# Side-chain choices for a nanobody against a bacterial nitroreductase

A tyrosine on one of the target's helices marked this site, lying against the nanobody's CDR3 loop and hydrogen-bonding to its backbone. The target was a nitroreductase from the Terrabacteria group, and the binder was a 118-residue VHH. All structures and binding effects described here were computed rather than measured.

Target sequence: MSNLHERNDVDVTNRDTYDLENKAAFKKQMDMLNPPVIQEFRASDGKIGGQFTGHDILLLHTIGAKSQQPRINPVGYVPYGDAILIIASKGGAPTNPDWYYNILAHPEVELEVGTERFKAHARITEGEERDRLFAIFTNKEPGMGEYQTHTTRLLPVIVLTRI

Starting nanobody: EVQLLESGGGEVQPGGSLRLSCAASGFTFSDYDMHWYRQAPGKQREWVSTILLSGSTYYAESVKGRFTISRDNAKNTLYLQMSSLRAEDTAVYYCARLSYLLPLRPVWGQGTLVTVKP

Here is the predicted structure of the unmutated complex.
């Protein structure tokens, strides 16, 4: 049984990711925290400071797969040529974030990147392509590699292309 | 090394007040969103409150109007002022540095026990 006194250099999916593995608690936290992050994103022209300095965040607009209601999620991204990479990591949790399923149902999405807002097509990658793009993402965001090692779920890598 | 150390827990009557403190070290405290969580006996850990690096504050519905999160960046200290305490507030309270957007390693304190007598 894991010990709560383990050192800080222990993997983020250890005892310290408890709330990320609790789906109901995680969803409640996200529902409370996403609106303020969206507000900060827009007020800062997409360049939220502090802990987000040096990290690229976009706003992903999807249509709820069941509800058909619009949804907005802040998501970390990595530029890839004219495309954008995002990963359905949910912090390494065992299940995909809800927006992943929204994309499956409605792959034409809208993105806010910096001060721009535009439509994009979301393509979920598989096999060798997924692995190659995951490596590109993790070269910029090494912590994402740690997330993958702590779940049996293969973290989906999505290519967003402006349309 | 990044460390968080909670204090201020104890026993209190219903309707009473406590102030929790969390001393932070090993990182630039003012650059991070900070959180309070709690875990009641036999329950899962639950989110209580968040203060963003901008200073904006957010609360779980169960504690709104009764708890106030604050920070003193000069002292690297996070606070939770709790008032109108109820039996259901009995829990171990944890401060945390974490992000749900970035692959940031979560840091938790050891926790401080708050007991509200029935």
């Amino acid at each position: 049984m894991s010990n709560l006194h383990e050192r800080n250099d222990v993997d983020v999916t250890n005892r310290d990711t408890y709330d990320l593995e609790n789906k109901a608690a995680f969803k409640k936290q996200m529902d409370m925290l996403n609106p303020p992050v969206i507000q900060e994103f827009r007020a800062s022209d997409g360049k939220i400071g502090g802990q987000f300095t040096g990290h690229d965040i976009l706003l992903l607009h999807t249509i709820g797969a069941k509800s058909q209601q619009p949804r907005i999620n802040p998501v970390g991204y990595v530029p890839y040529g004219d495309a954008i990479l995002i990963i359905a990591s949910k912090g390494g949790a065992p299940t995909n974030p809800d927006w992943y399923y929204n994309i499956l149902a409605h792959p034409e999405v809208e993105l806010e990147v910096g001060t721009e807002r535009f439509k994009a097509h979301a393509r979920i990658t598989e096999g060798e392509e997924r692995d190659r793009l995951f490596a590109i993402f993790t070269n910029k965001e090494p912590g994402m590699g740690e997330y993958q090692t702590h779940t049996t779920r293969l973290l989906p890598v999505i290519v967003l292309t402006r349309i | 090394e990044v460390q968080l150390l909670e204090s201020g827990g104890g026993e209190v009557q219903p309707g009473g007040s406590l102030r929790l403190s969390c001393a932070a070290s090993g990182f630039t405290f003012s650059d991070y969103d900070m959180h309070w969580y709690r875990q009641a006996p036999g329950k899962q850990r639950e989110w209580v409150s968040t203060i963003l690096l901008s200073g904006s504050t957010y609360y779980a519905e169960s504690v709104k109007g009764r708890f106030t999160i604050s920070r003193d960046n000069a002292k690297n200290t996070l606070y939770l002022q709790m008032s109108s305490l109820r039996a259901e507030d009995t829990a171990v309270y944890y401060c945390a540095r974490l992000s749900y957007l970035l692959p940031l390693r979560p840091v938790w304190g050891q926790g401080t026990l708050v007991t509200v007598k029935p």

Numbering runs sequentially along each chain and follows no antibody scheme. Each mutant was made from the best design up to that point, called the working design, and was compared with it.

## CDR2 and the helix around target Met32

The Y58G substitution in CDR2 improved predicted binding over the starting design. Binder Tyr58 had rested on target Leu33 and Pro36, whereas the glycine only grazed target Met32, and the nanobody settled into a different position. In CDR3, the backbone of Ser99 gained a hydrogen bond to target Tyr147. Binder Tyr100 gave up its packing on target Leu33 and a hydrogen bond to Asn34, and met Leu20 and Phe26 instead. The benefit may therefore have come from the overall reseating more than from the glycine's own contacts. This mutant became the working design.

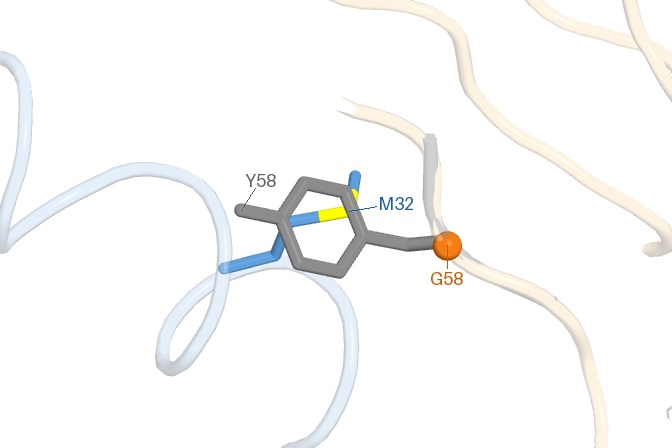
Y58G near target Met32, with the old binder laid onto the new pose, the old side chain in gray, the new residue in orange and the target in blue. These views use one predicted model apiece and draw its polar contacts as dashes; a bond that most other predictions lack is treated as absent in the text.

On this prediction, L52W would make binding far weaker. Leu52 of CDR2 had nestled against target Met32, Leu33 and Pro36, a nonpolar patch well suited to an aliphatic side chain. With tryptophan there, the nanobody could not be placed reliably, so there were no new contacts to interpret. The indole was plausibly too large for the space against the helix. Leucine stayed.

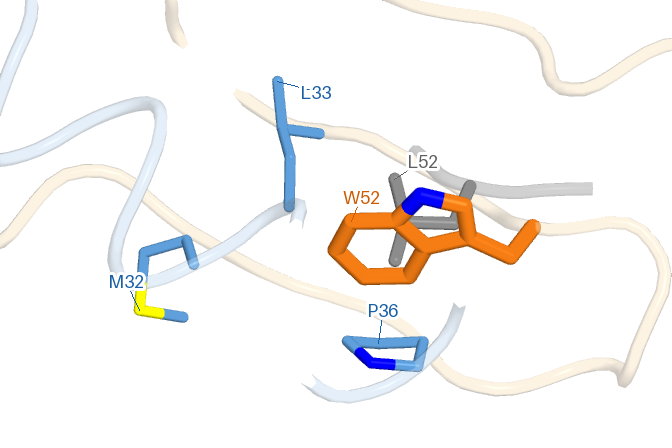
L52W with target Met32, Leu33 and Pro36.

Y59F left predicted affinity about where it was. Tyr59 of CDR2 only brushed target Lys28, and phenylalanine did the same, while binder Tyr100 picked up a contact with target Tyr18. The hydroxyl at this peripheral position apparently contributed little. The substitution was not kept.

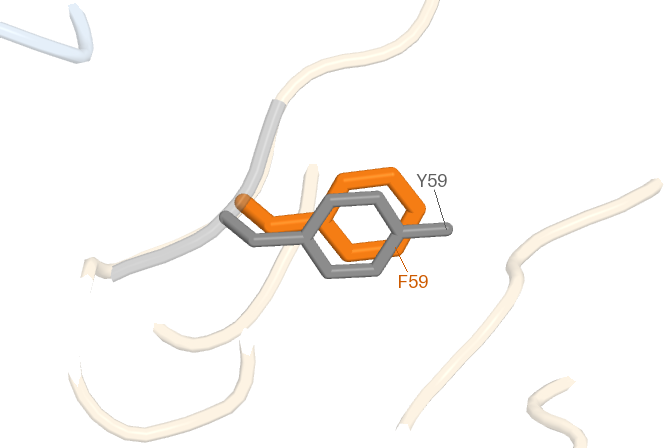
Y59F, with no target residue close enough to be drawn.

## CDR3 and CDR1 around target Tyr147 and Gln51

In the P103G mutant, modelled binding was about as strong as in the working design. Pro103 of CDR3 had sat against target Glu141, Gly143, Met144 and Tyr147, and glycine kept only a light touch on the last three. The pose moved, and binder Leu102 lost contact with target Gln51. Meanwhile, binder Tyr37 and Tyr100 reached target Tyr18, and the backbone of binder Tyr59 hydrogen-bonded to target Lys28. Those gains may have offset the missing ring. The working design kept its proline.

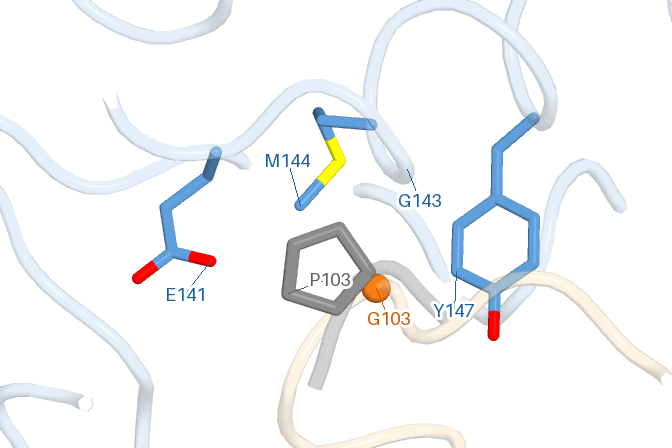
P103G with target Glu141, Gly143, Met144 and Tyr147.

Once D31G was introduced into CDR1, the predicted interaction persisted essentially unaltered. Binder Asp31 had leaned on target Gly50 and formed a backbone-to-backbone hydrogen bond with target Gln51. Glycine lost the packing but kept the bond, which needs no side chain. That suggested the main chain mattered more here than the carboxylate. D31G was not carried forward.

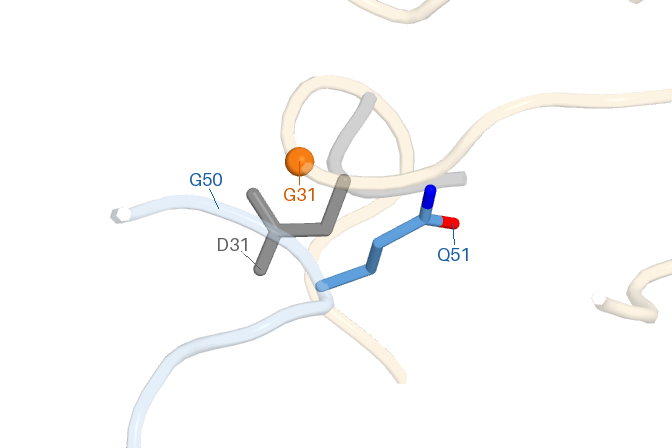
D31G beside target Gly50 and Gln51.

Introducing P103D sharply lowered the computed affinity. In place of the proline's fit against target Glu141, Gly143, Met144 and Tyr147, there was no trustworthy bound arrangement. Since glycine had been tolerated, loss of the ring alone was an unlikely cause. More probably, a carboxylate was costly to bury beside a methionine and close to an acidic glutamate. The mutant was dropped.

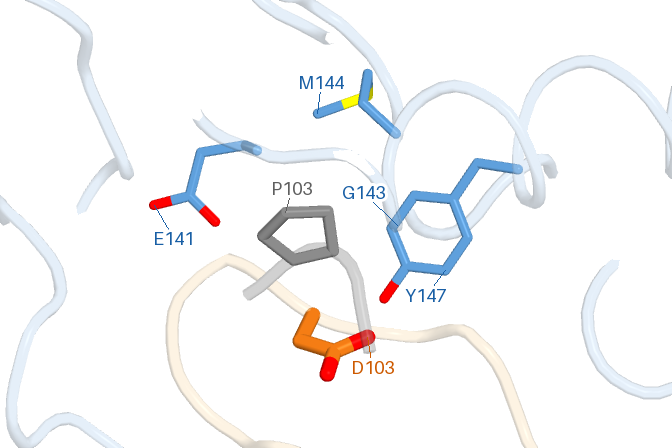
P103D laid onto the earlier design's pose, with target Glu141, Gly143, Met144 and Tyr147.

## The hydrophobic stretch of CDR3 and the edge of CDR2

What L102I did to predicted binding was improve it. Leu102 of CDR3 had contacted target Gln51, Phe52 and His55, with its backbone hydrogen-bonded to target Tyr147. Isoleucine kept all of these, although the binder shifted, so the contacts did not explain the gain. Moving the branch point closer to the backbone may have steadied the loop or refined its fit. L102I joined Y58G in the working design.

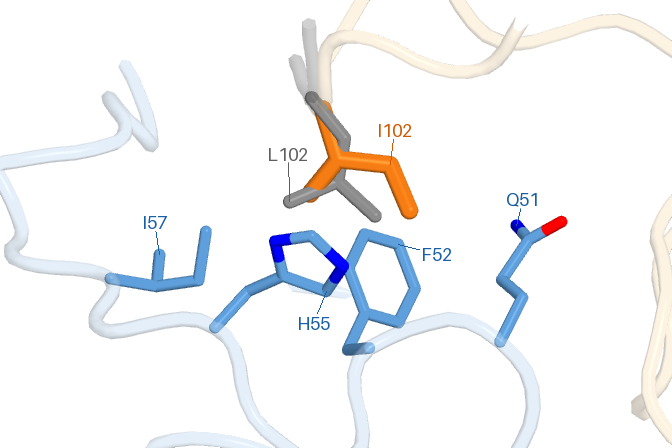
L102I among target Gln51, Phe52, His55 and Ile57.

Y100F was predicted to make little difference to binding. Tyr100 of CDR3 had lain against target Leu20, Phe26, Gln29 and Met30, and had hydrogen-bonded to Gln29. Phenylalanine lacked that bond and sat against target Tyr18, Phe26 and Met30, while binder Leu101 also reached Met30. An aromatic ring on this largely nonpolar surface seemed sufficient, with or without a hydroxyl. Tyrosine was retained.

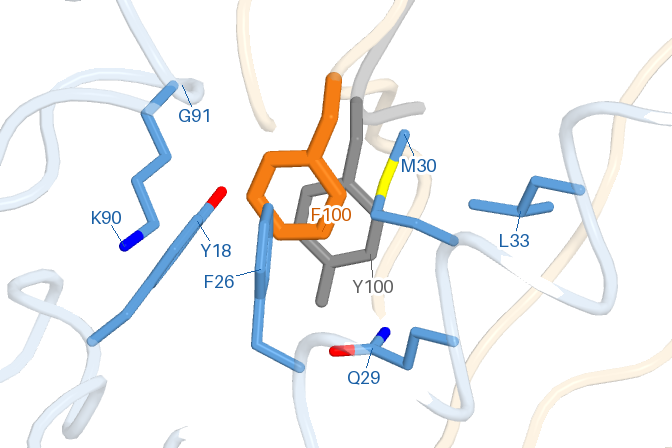
Y100F with surrounding target residues, including Tyr18, Phe26, Gln29 and Met30.

With Y59Q, expected affinity remained near that of the working design. The glancing contact between binder Tyr59 and target Lys28 gave way to a hydrogen bond from the glutamine's backbone to that lysine. Elsewhere, binder Tyr100 lost both its bond and its packing with target Gln29, and binder Trp108 left target Asp16. Together with Y59F, this suggested that position 59 needed neither the hydroxyl nor the ring. The working design was unchanged.

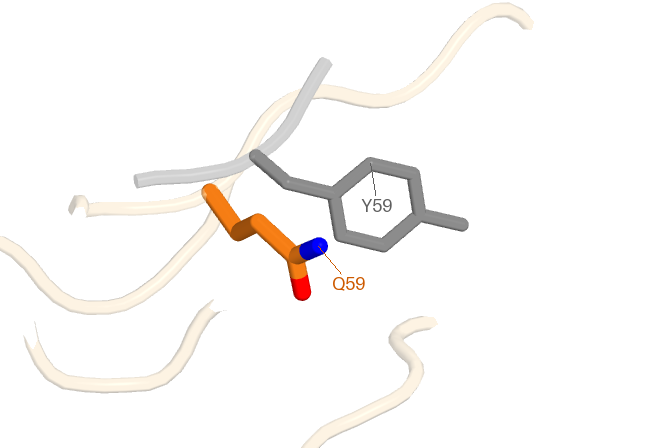
Y59Q, with no target residue near enough to appear.

In the L101I mutant, the modelled hold on the target was stronger than in the working design. Leu101 of CDR3 had touched target Val37 and Phe52. Isoleucine kept both, extended to the strand residues Ile57 and Pro74, and made a main-chain hydrogen bond with the backbone of target Gly76. Binder Ile102 also reached target Ile57, and binder Pro106 met target Tyr147.

There were losses too, as binder Leu52 left target Leu33 and binder Tyr100 let go of target Gln29. Fuller occupation of the hydrophobic pocket probably outweighed them. L101I was added to the working design.

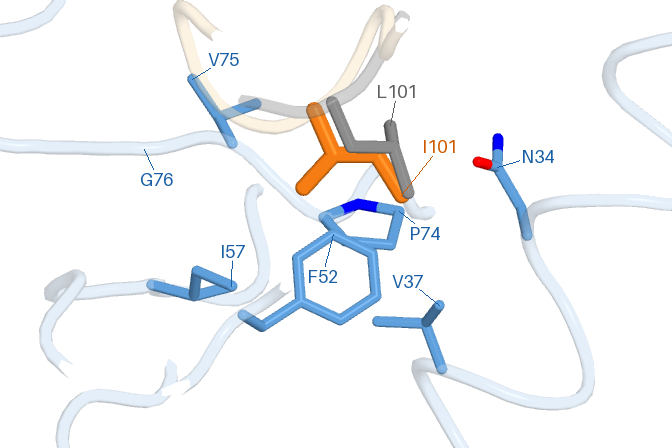
L101I with nearby target residues, including Val37, Phe52, Ile57, Pro74 and Gly76.

The effect of I101N was to reduce predicted binding. Asparagine preserved the contact with target Phe52 and the backbone bond with Gly76, and it added hydrogen bonds to target Asn34 and the backbone of Pro74. However, it gave up the isoleucine's packing against Val37, Ile57 and Pro74, and binder Gln44 lost touch with target Asp19. An amide must shed water to enter a pocket, so the new bonds probably could not repay the lost nonpolar contact. Isoleucine stayed.

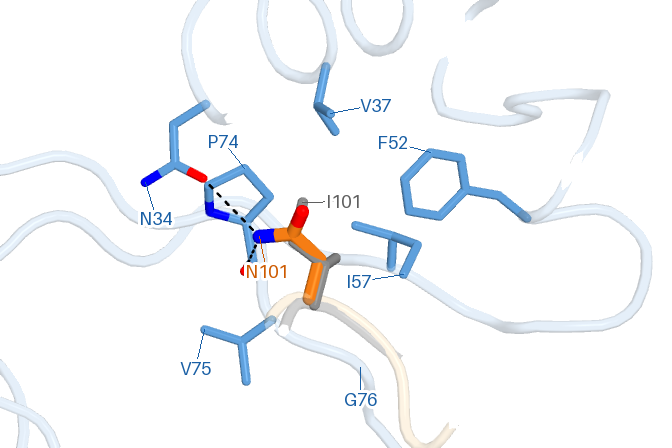
I101N with nearby target residues, including Asn34, Val37, Phe52, Pro74 and Gly76.

By the prediction, P103I would make binding much weaker. Isoleucine met the same target residues as proline had: Glu141, Gly143, Met144 and Tyr147. Binder Leu52 regained target Leu33, and target Gln51 gained packing from binder Ile102 while losing it from binder Asp33. These small exchanges did not account for so large a drop. With glycine tolerated and both aspartate and isoleucine heavily penalized, one reading was that this spot accepted only compact residues, and that charge was at most part of the aspartate's problem. Proline remained.

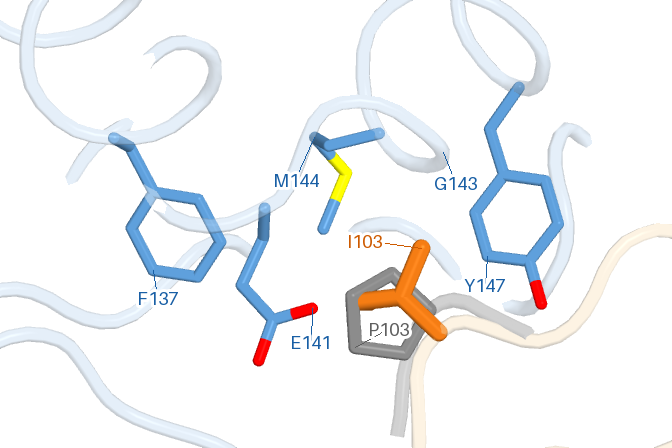
P103I with target Phe137, Glu141, Gly143, Met144 and Tyr147.

## The CDR2 flank and the base of CDR3

G58Y, which restored the starting residue, roughly retained the working design's predicted affinity. Where glycine had skimmed target Met32, tyrosine again lay on Leu33 and Pro36, and the pose changed. Binder Trp47 traded target Lys28 for Met32, and binder Thr50 gained target Leu33. Binder Asp31 and Gln44 lost their packing on target Gly50 and Asp19, respectively.

Glycine's earlier advantage thus seemed to depend on context, since it was no longer evident with isoleucines at binder positions 101 and 102. The reversion offered no clear gain either, so Gly58 stayed.

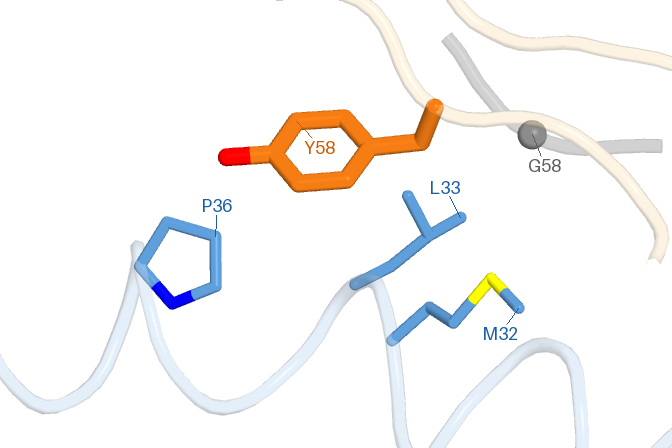
G58Y with target Met32, Leu33 and Pro36.

The T57Y mutant was computed to bind about as tightly as the working design. Threonine and tyrosine at this CDR2 position both made only marginal contact with target Met32, and binder Gln44 slipped off target Asp19. The larger ring apparently found nothing useful to rest on and nothing to collide with. It was not adopted.

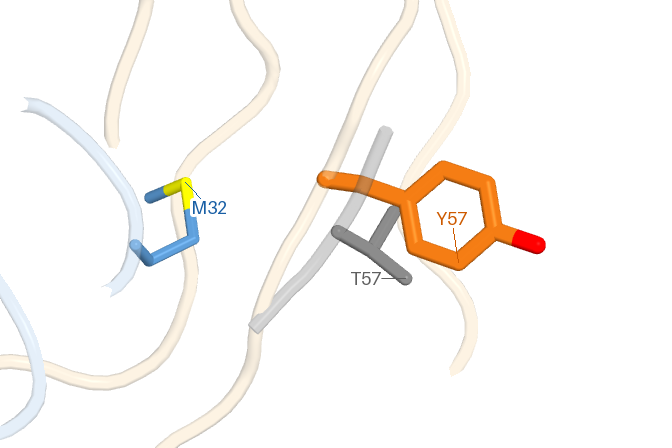
T57Y near target Met32.

Once P106L was introduced, the predicted interaction weakened greatly. Pro106 of CDR3 had rested against target Tyr147, but leucine contacted target Leu33 instead, in an altered pose. Over in CDR1, Asp33 lost its packing and its backbone hydrogen bond with target Gln51. Proline restricts the backbone, so it may have held CDR3 in a shape that also let CDR1 seat properly. The substitution was discarded.

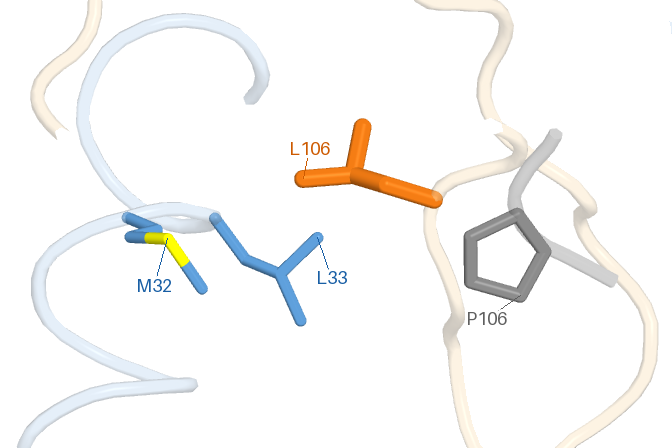
P106L with target Met32 and Leu33, the old binder laid onto the new pose.

Introducing L53K kept the expected affinity about the same. Leu53 of CDR2 had lain against target Gln51, whereas lysine formed a salt bridge with target Glu40. Exposed charge pairs compete with water and often yield little net benefit, so this one may simply have balanced the lost packing. Leucine was kept.

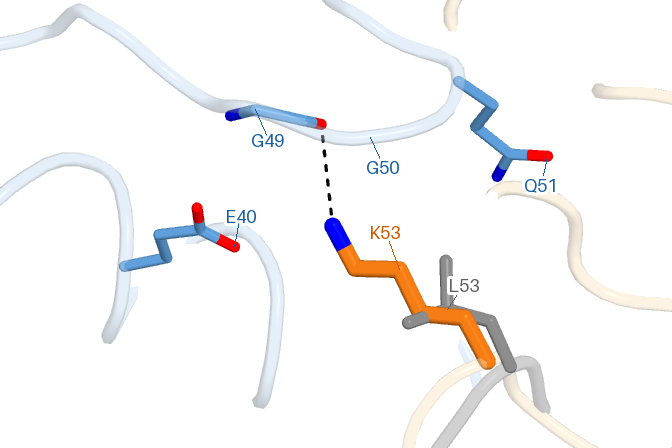
L53K with target Glu40, Gly49, Gly50 and Gln51.

## The interface as a whole

The best design overall carried Y58G, L101I and L102I. Its predicted binding was far better than that of the starting nanobody, and its interface was modelled with confidence.

Final nanobody: EVQLLESGGGEVQPGGSLRLSCAASGFTFSDYDMHWYRQAPGKQREWVSTILLSGSTGYAESVKGRFTISRDNAKNTLYLQMSSLRAEDTAVYYCARLSYIIPLRPVWGQGTLVTVKP

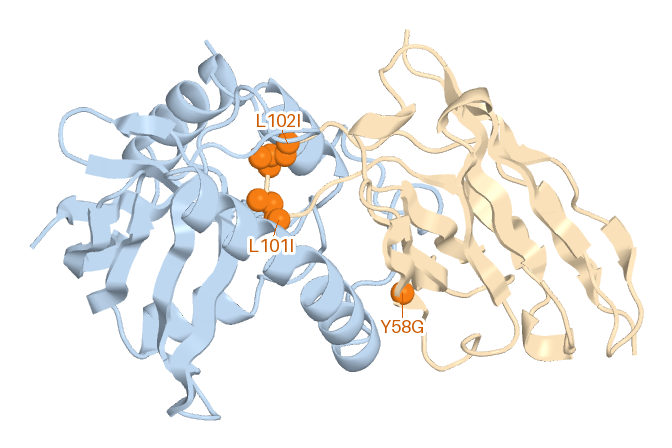
The whole final complex, with the target in pale blue, the binder in pale orange and the residues changed by Y58G, L101I and L102I as orange spheres.

The predictions favored a binder anchored by a hydrophobic CDR3. Isoleucine was preferred to leucine at binder positions 101 and 102, which together covered target Val37, Phe52, His55, Ile57 and Pro74. At position 100, either tyrosine or phenylalanine served against target Phe26 and Met30. Around target Tyr147, the favored arrangement had a compact residue at binder position 103, proline at 106, and hydrogen bonds from the CDR3 backbone.

Outside CDR3, the modelled interface had CDR1 hydrogen-bonded to target Gln51 and binder Leu52 against target Met32. Glycine at binder position 58 helped in the starting background but was about level with tyrosine later. Positions 31, 53, 57 and 59 tolerated the substitutions tried without benefiting from them.

On these predictions, the things to avoid in the binder were a bulky ring at 52, a polar side chain such as asparagine at 101, aspartate or isoleucine at 103, and leucine in place of Pro106. Close nonpolar fit in CDR3 was favored over the side-chain hydrogen bonds and the salt bridge that the polar substitutions added.